Q: The target is the glycosyltransferase subfamily 4-like N-terminal domain-containing protein from Actinomycetes.

Target sequence: MTTLLVTNDFPPRPGGIQSFVHNLALRQPPASLVVYASTWKGAAKFDADQPFEVVREPTKVLLPTPRAARRSAELARAYGCEAVWFGAAAPLGLLADGLRRRTGIERAVAQTHGHEVGWAALPGARGLLRRIGRGADVVTYLGSTPGYGWTAPCTG

Starting binder: QKPSKKLKKEGKKALKKAKKEKKKDFSDEDEEIFIKAYVKLRKMGMSKEEATFFALQLALSLAA

The two are predicted to dock like this:
């Protein structure tokens, strides 16, 4: 099984979530993961050292645009991906439904990191989180909890 | 574009309100990420509420 990781949160961009997502990616068998990420200075050198293919969108902020939907679908088809993993559930998790309809992806997982709950009370937020949850299994970042339903592609 | 200037001002107002309601402070870089994402999401047809939420989630994720 090959998984497409779609994320802004990825090195060499600094940060705790970026490191967390990268550590999970490194736990995958080398040929089982393809990464689609926003770019950052030093990305080409960093990517050359990775045990998986990394494809960079030429933007520091990857949003669920028609281009991102097309590029993620192209990669999913090119690498025969059966799963998609969103390193942060919002906003890129919105791509899940289209990927499931347009590619061989059967499983979508969207990672949360705790801040989503604190802001769920904003107008419209619950509907948007529900929309992501319809397309993807939403899992909590706060460590390895019994509630994680999807860890097999990430843990190997 | 004239709409981008208006949308940037709109986004700054939305961020200020959200920061006040949650007593959350943002760095200048986090605010820049929020505003750029907000404007783009609004141009894609998202409502003010949707764009605010998603731009906030993006900025918070990248700041952590």
């Amino acid at each position: 099984m090959t998984t497409l990781l779609v994320t802004n949160d990825f090195p060499p961009r600094p940060g705790g979530i970026q490191s967390f997502v990268h550590n999970l990616a490194l736990r995958q068998p080398p040929a089982s993961l393809v990464v689609y990420a926003s770019t950052w200075k030093g990305a080409a050198k960093f990517d050359a050292d990775q045990p998986f293919e990394v494809v960079r969108e030429p933007t520091k902020v990857l949003l669920p645009t028609p281009r991102a939907a097309r590029r993620s679908a192209e990669l999913a088809r090119a690498y025969g991906c059966e799963a998609v993993w969103f390193g942060a559930a919002a906003p890129l998790g919105l791509l899940a439904d289209g990927l499931r309809r347009r590619t061989g992806i059967e499983r979508a997982v969207a990672q949360t990191h705790g801040h989503e709950v604190g802001w769920a009370a904003l107008p419209g937020a619950r509907g948007l989180l529900r929309r992501i949850g319809r397309g993807a299994d939403v899992v909590t970042y706060l460590g390895s909890t019994p509630g994680y339903g999807w860890t097999a592609p990430c843990t190997g | 574009q004239k709409p981008s200037k208006k949308l940037k001002k709109e986004g700054k107002k939305a961020l200020k309100k959200a920061k006040k309601e949650k007593k959350k402070d943002f760095s200048d870089e986090d605010e820049e990420i929020f505003i750029k994402a907000y404007v783009k999401l609004r141009k894609m047809g998202m409502s003010k509420e949707e764009a605010t939420f998603f731009a906030l989630q993006l900025a918070l994720s990248l700041a952590a």

A: All structures and binding effects here are predicted from modelled interfaces, not measured.

Q: Are E50M and F54M, in the binder's helix 3, an improvement or a regression?

A: A predicted regression. E50 rests on target L128, and F54 on a hydrophobic patch including P91, L94 and L128. The variant yields no reliable pose, so the cause is unclear.

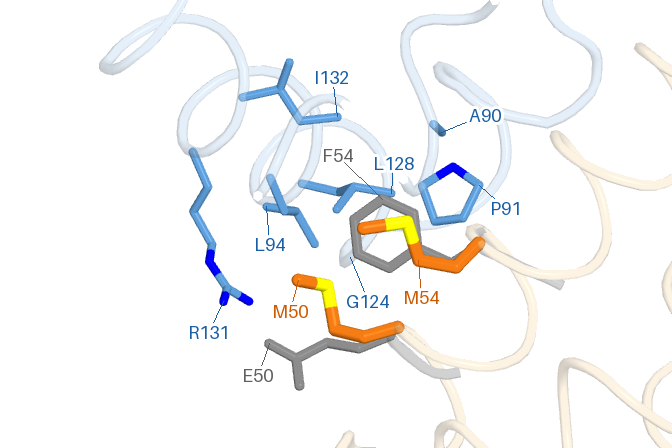
E50M and F54M near target P91, L94 and L128, with old side chains gray, new ones orange and target residues blue. The close-ups each come from a single predicted structure, whose polar contacts are dashed; some don't hold up in repeat predictions, and the text doesn't count them.

Q: If built, would K22Y with F54L beat the parent sequence?

A: Most likely, by a large predicted margin, so both carry forward. In helix 1, Y22 trades lysine's contacts with target G118 and W119 for packing against V117 and L122, plausible partners for a ring. The smaller L54 keeps target P91, L94 and L128, though binder Q57 loses its hydrogen bonds to H115. Neither substitution can be credited alone.

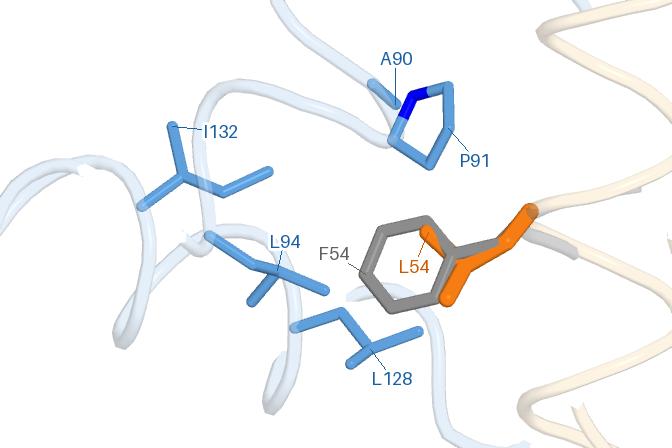
F54L beside target P91, L94 and L128.

Q: Can I order I33V with E50S without losing binding?

A: No, predicted binding drops. In helix 2, V33 gives up target V61 and only grazes R13, while S50 hardly reaches L128. Both side chains may be too short.

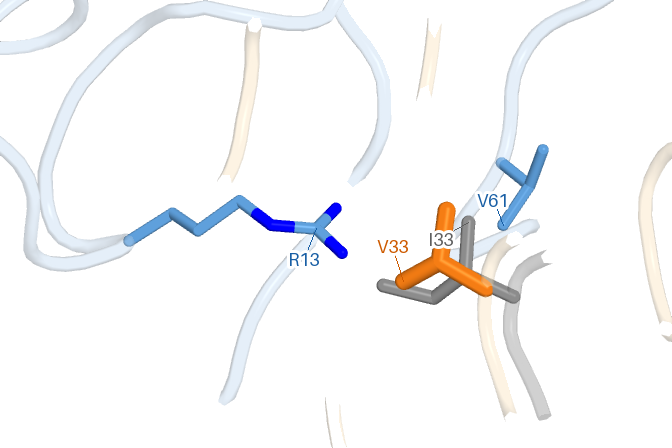
I33V near target R13 and V61.

Q: Assess whether Q57L, L58I, S61T and A64H, toward the binder's C-terminus, damage binding.

A: They do; modelled binding suffers. The pose shifts, and although L57 and T61 reach target W119 and I58 keeps P91, hydrogen bonds to V117, D9 and G16 disappear. The new packing apparently cannot replace them.

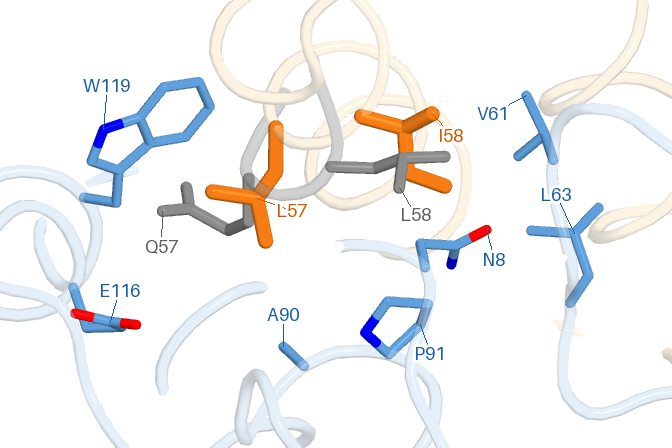
Q57L and L58I among target V61, A90, P91 and W119.

Q: With I33Y and F53Y, does the binder hold on as well?

A: No, far less well in the prediction. Y33 hydrogen-bonds to target R13 and the K60 backbone. In helix 3, Y53 bonds to the target's E116 backbone but leaves A125 and L128, and the pose moves. A hydroxyl may suit that greasy site poorly.

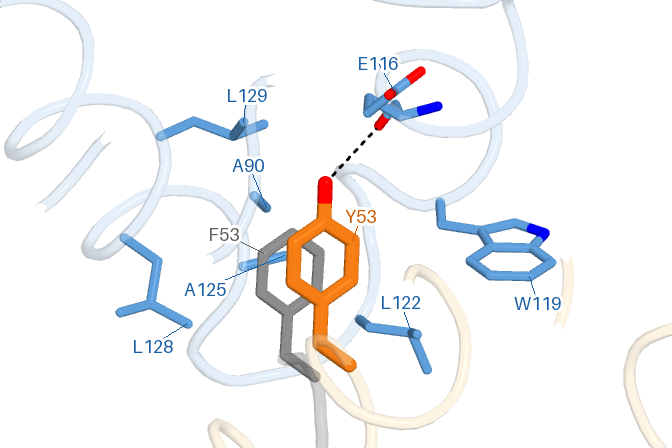
F53Y among target E116, W119, A125 and L128.

Q: Is the next step, M46Y with Q57M, an improvement or a regression?

A: A predicted improvement, and both join the parent sequence. Loop residue Y46 packs against target L94, which methionine only brushed. M57 gives up a hydrogen bond to the target's V117 backbone, keeps A90 and adds E116 and W119. Fuller nonpolar packing at either site could explain the gain.

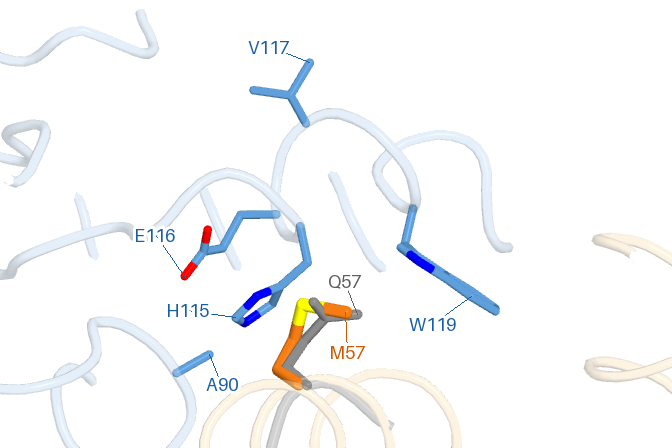
Q57M beside target A90, E116 and W119.

Q: Would S61Q with A64Q beat the parent sequence?

A: Probably not; it is predicted to fall short. In helix 3, Q61 exchanges serine's hydrogen bond to target D9 for one to the A90 backbone, while terminal Q64 keeps alanine's contacts. Binder L60 loses H115 and L62 loses Q18, suggesting the longer side chains unsettle their neighbours.

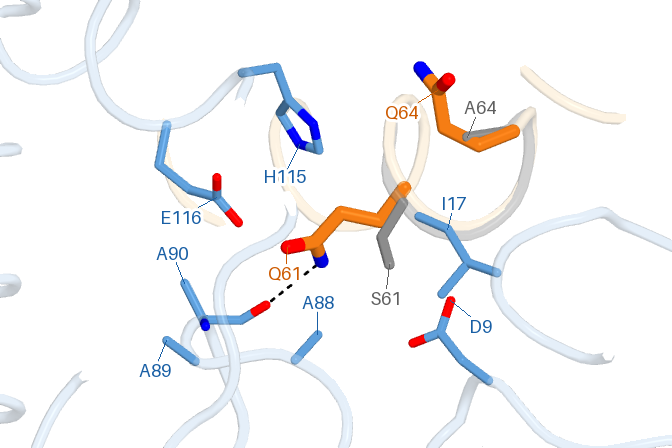
S61Q and A64Q near target D9, I17 and A90.

Q: Can I safely order F53L with L56F?

A: No, binding is expected to drop. L53 no longer reaches target L129, and F56, one helical turn along, just keeps leucine's contact with W119. The ring may be more useful at 53.

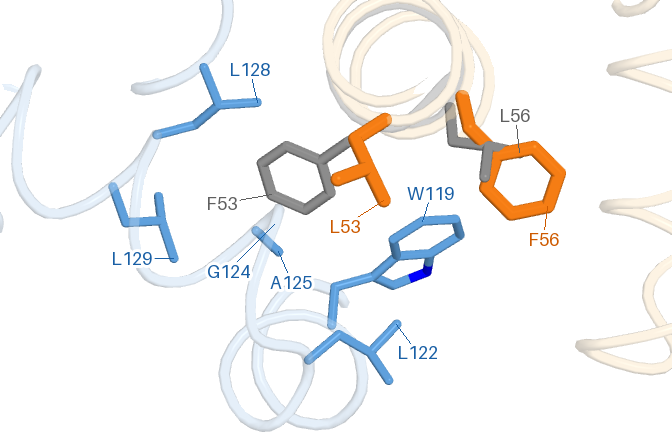
F53L and L56F near target W119, L128 and L129.

Q: Assess whether L54I with L62Q, both in helix 3, damages binding.

A: It does, severely, in the model. I54 loses target L94. Q62 abandons leucine's contacts with target N8, D9, R13 and Q18, only skimming G16 and I17 as the binder shifts. Leucine's shape may matter at either position.

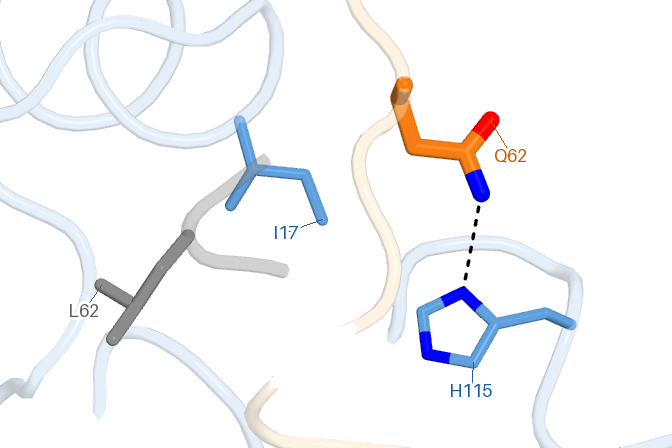
L62Q near target I17 and H115, with the old binder laid onto the new pose.

Q: Does the binder hold on as well with E21R, I33N, K36Y and L56I?

A: Yes, and the prediction is better still, so all four carry forward. In helix 2, Y36 keeps lysine's contact with target V61, adds L63 and hydrogen-bonds to T59, using both ring and hydroxyl. That is a plausible but unisolated source of the gain. R21 and N33 touch the target only lightly, and I56 stays on W119, now joined by binder F26.

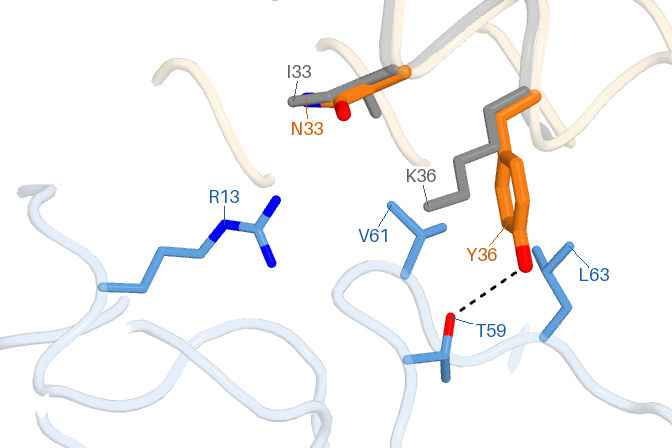
K36Y and I33N near target R13, T59, V61 and L63.

Q: Is Y22R with A63M an improvement or a regression?

A: Neither; it is predicted to perform on par, and the parent sequence stays. R22 keeps target W119 and swaps L122 for a hydrogen bond to the G118 backbone, perhaps an even trade. Binder position 63, ending helix 3, makes no steady contact either way.

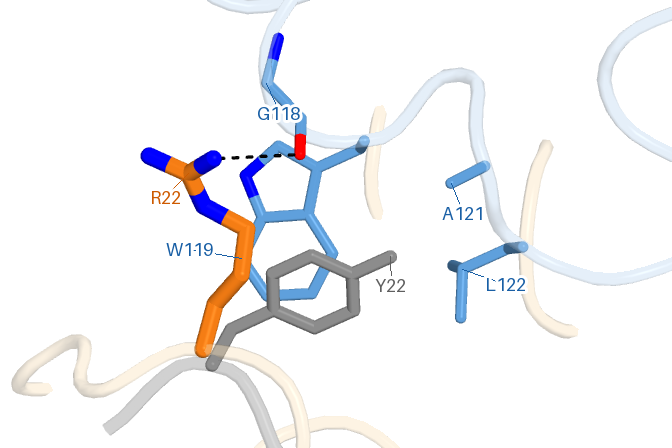
Y22R beside target G118, W119 and L122.

Q: Would S61Q with L62S beat the parent sequence?

A: Probably not; modelled binding is weaker. Q61 hydrogen-bonds to target A90 and H115 instead of D9, while little S62 loses leucine's packing on N8 and R13. The new bonds seemingly fail to compensate.

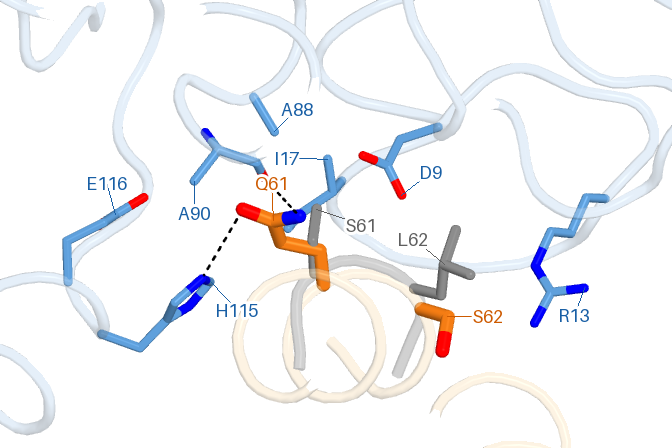
S61Q and L62S among target D9, R13, A90 and H115.

Q: Can I order A18V, Y36D, E49L and L58F without losing binding?

A: No, predicted binding falls sharply. V18 in helix 1 settles against target W119, and L49 in helix 3 keeps P123. But D36 loses target T59 and L63, and F58 trades P91 for N8. A short acid beside nonpolar residues is one likely cost.

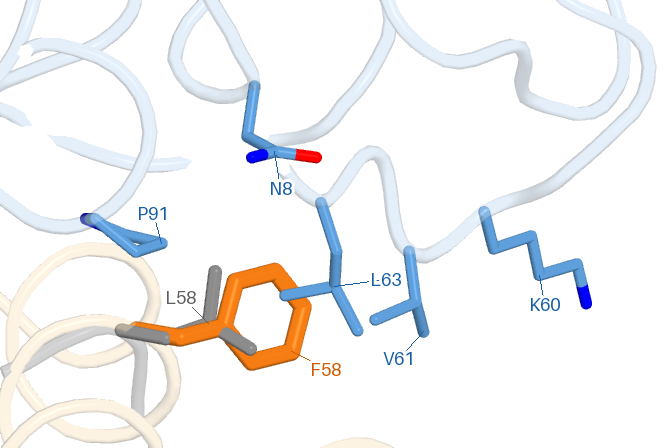
L58F among target N8, V61 and P91.

Q: Assess whether L62S with A64N damages binding.

A: It does; predicted binding suffers. S62 again makes only glancing contacts where leucine packed, and N64 touches target G15 in place of alanine's I17 contact and backbone hydrogen bond to G16.

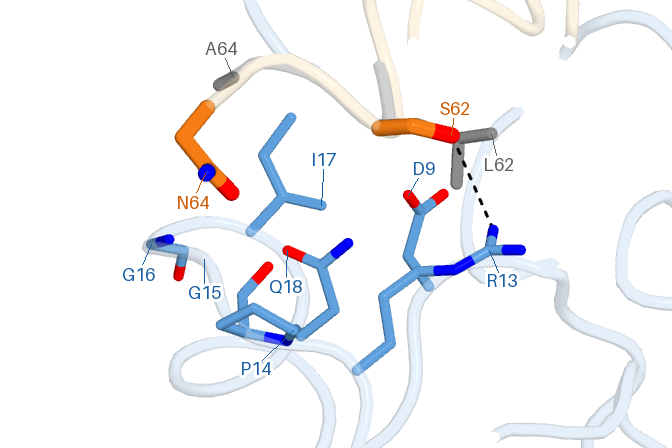
L62S and A64N near target R13, G15, G16 and I17.

Q: With P3L and A64N, does the binder hold on as well?

A: Yes, about as well in the model, so the parent sequence stays. Position 3, in the opening loop, has no steady contact before or after. N64 keeps target I17 but not the G16 bond. This tolerance points to L62S as the previous step's main cost.

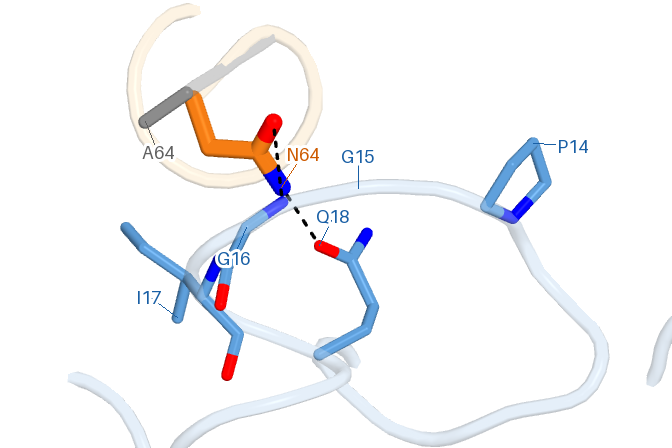
A64N near target G16 and I17.

Q: Are R21L, K40Y, L58E and L62K an improvement or a regression?

A: A large predicted regression. L21 loses arginine's faint contacts, while Y40 in helix 2 keeps target L63 and adds T65. E58 hydrogen-bonds to target N8, and K62 trades leucine's packing for a salt bridge with D9. Placing a charge against target V61, L63 and P91 probably costs more in lost water interactions than these bonds repay.

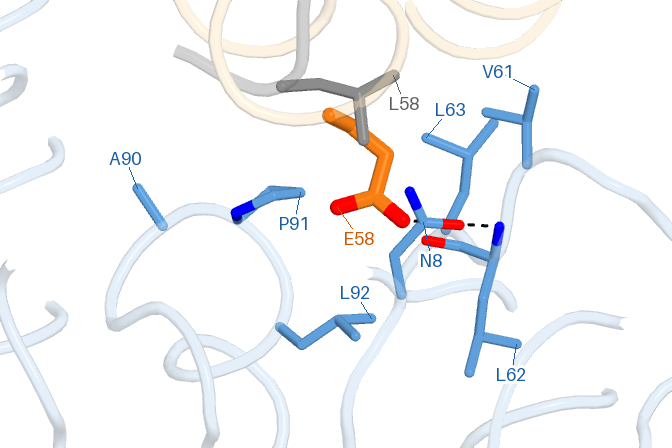
L58E among target N8, V61, L63 and P91.

Q: Which design comes out best?

A: The one carrying E21R, K22Y, I33N, K36Y, M46Y, F54L, L56I and Q57M. It is predicted to bind far better than the start, with a confidently modelled interface.

Final binder: QKPSKKLKKEGKKALKKAKKRYKKDFSDEDEENFIYAYVKLRKMGYSKEEATFLAIMLALSLAA

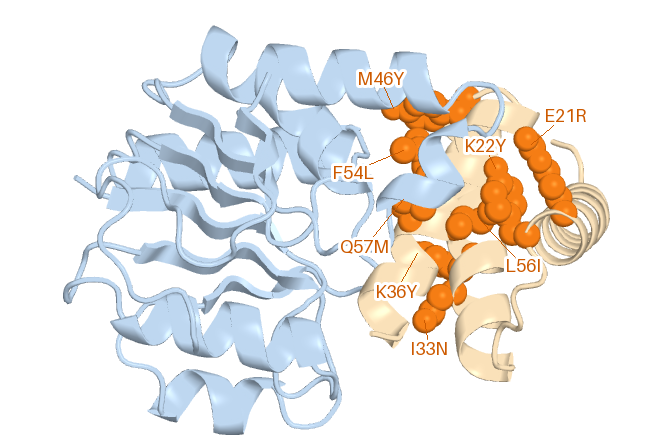
The final complex, with the target pale blue, the binder pale orange and side chains that differ from the start as orange spheres.

Q: What does this target want from a binder?

A: The predictions favor a largely nonpolar face on helix 3: F53 against target W119, A125, L128 and L129, leucines at 54 and 58 around P91, M57 by A90, and I56 and L60 on W119. Near the tip, they favor small, polar S61 for target D9 and leucine at 62 against N8 and R13. Around that core, the best design uses tyrosines at 36 for target T59, V61 and L63, at 46 for L94, and at 22 for W119 and L122, where arginine also seems tolerated.

Since substitutions came in groups, individual preferences are inferences. The predictions argue against shortening 50, replacing F53, putting acids at 36 or 58, enlarging 61, making 62 polar, and giving up nonpolar packing for extra hydrogen bonds.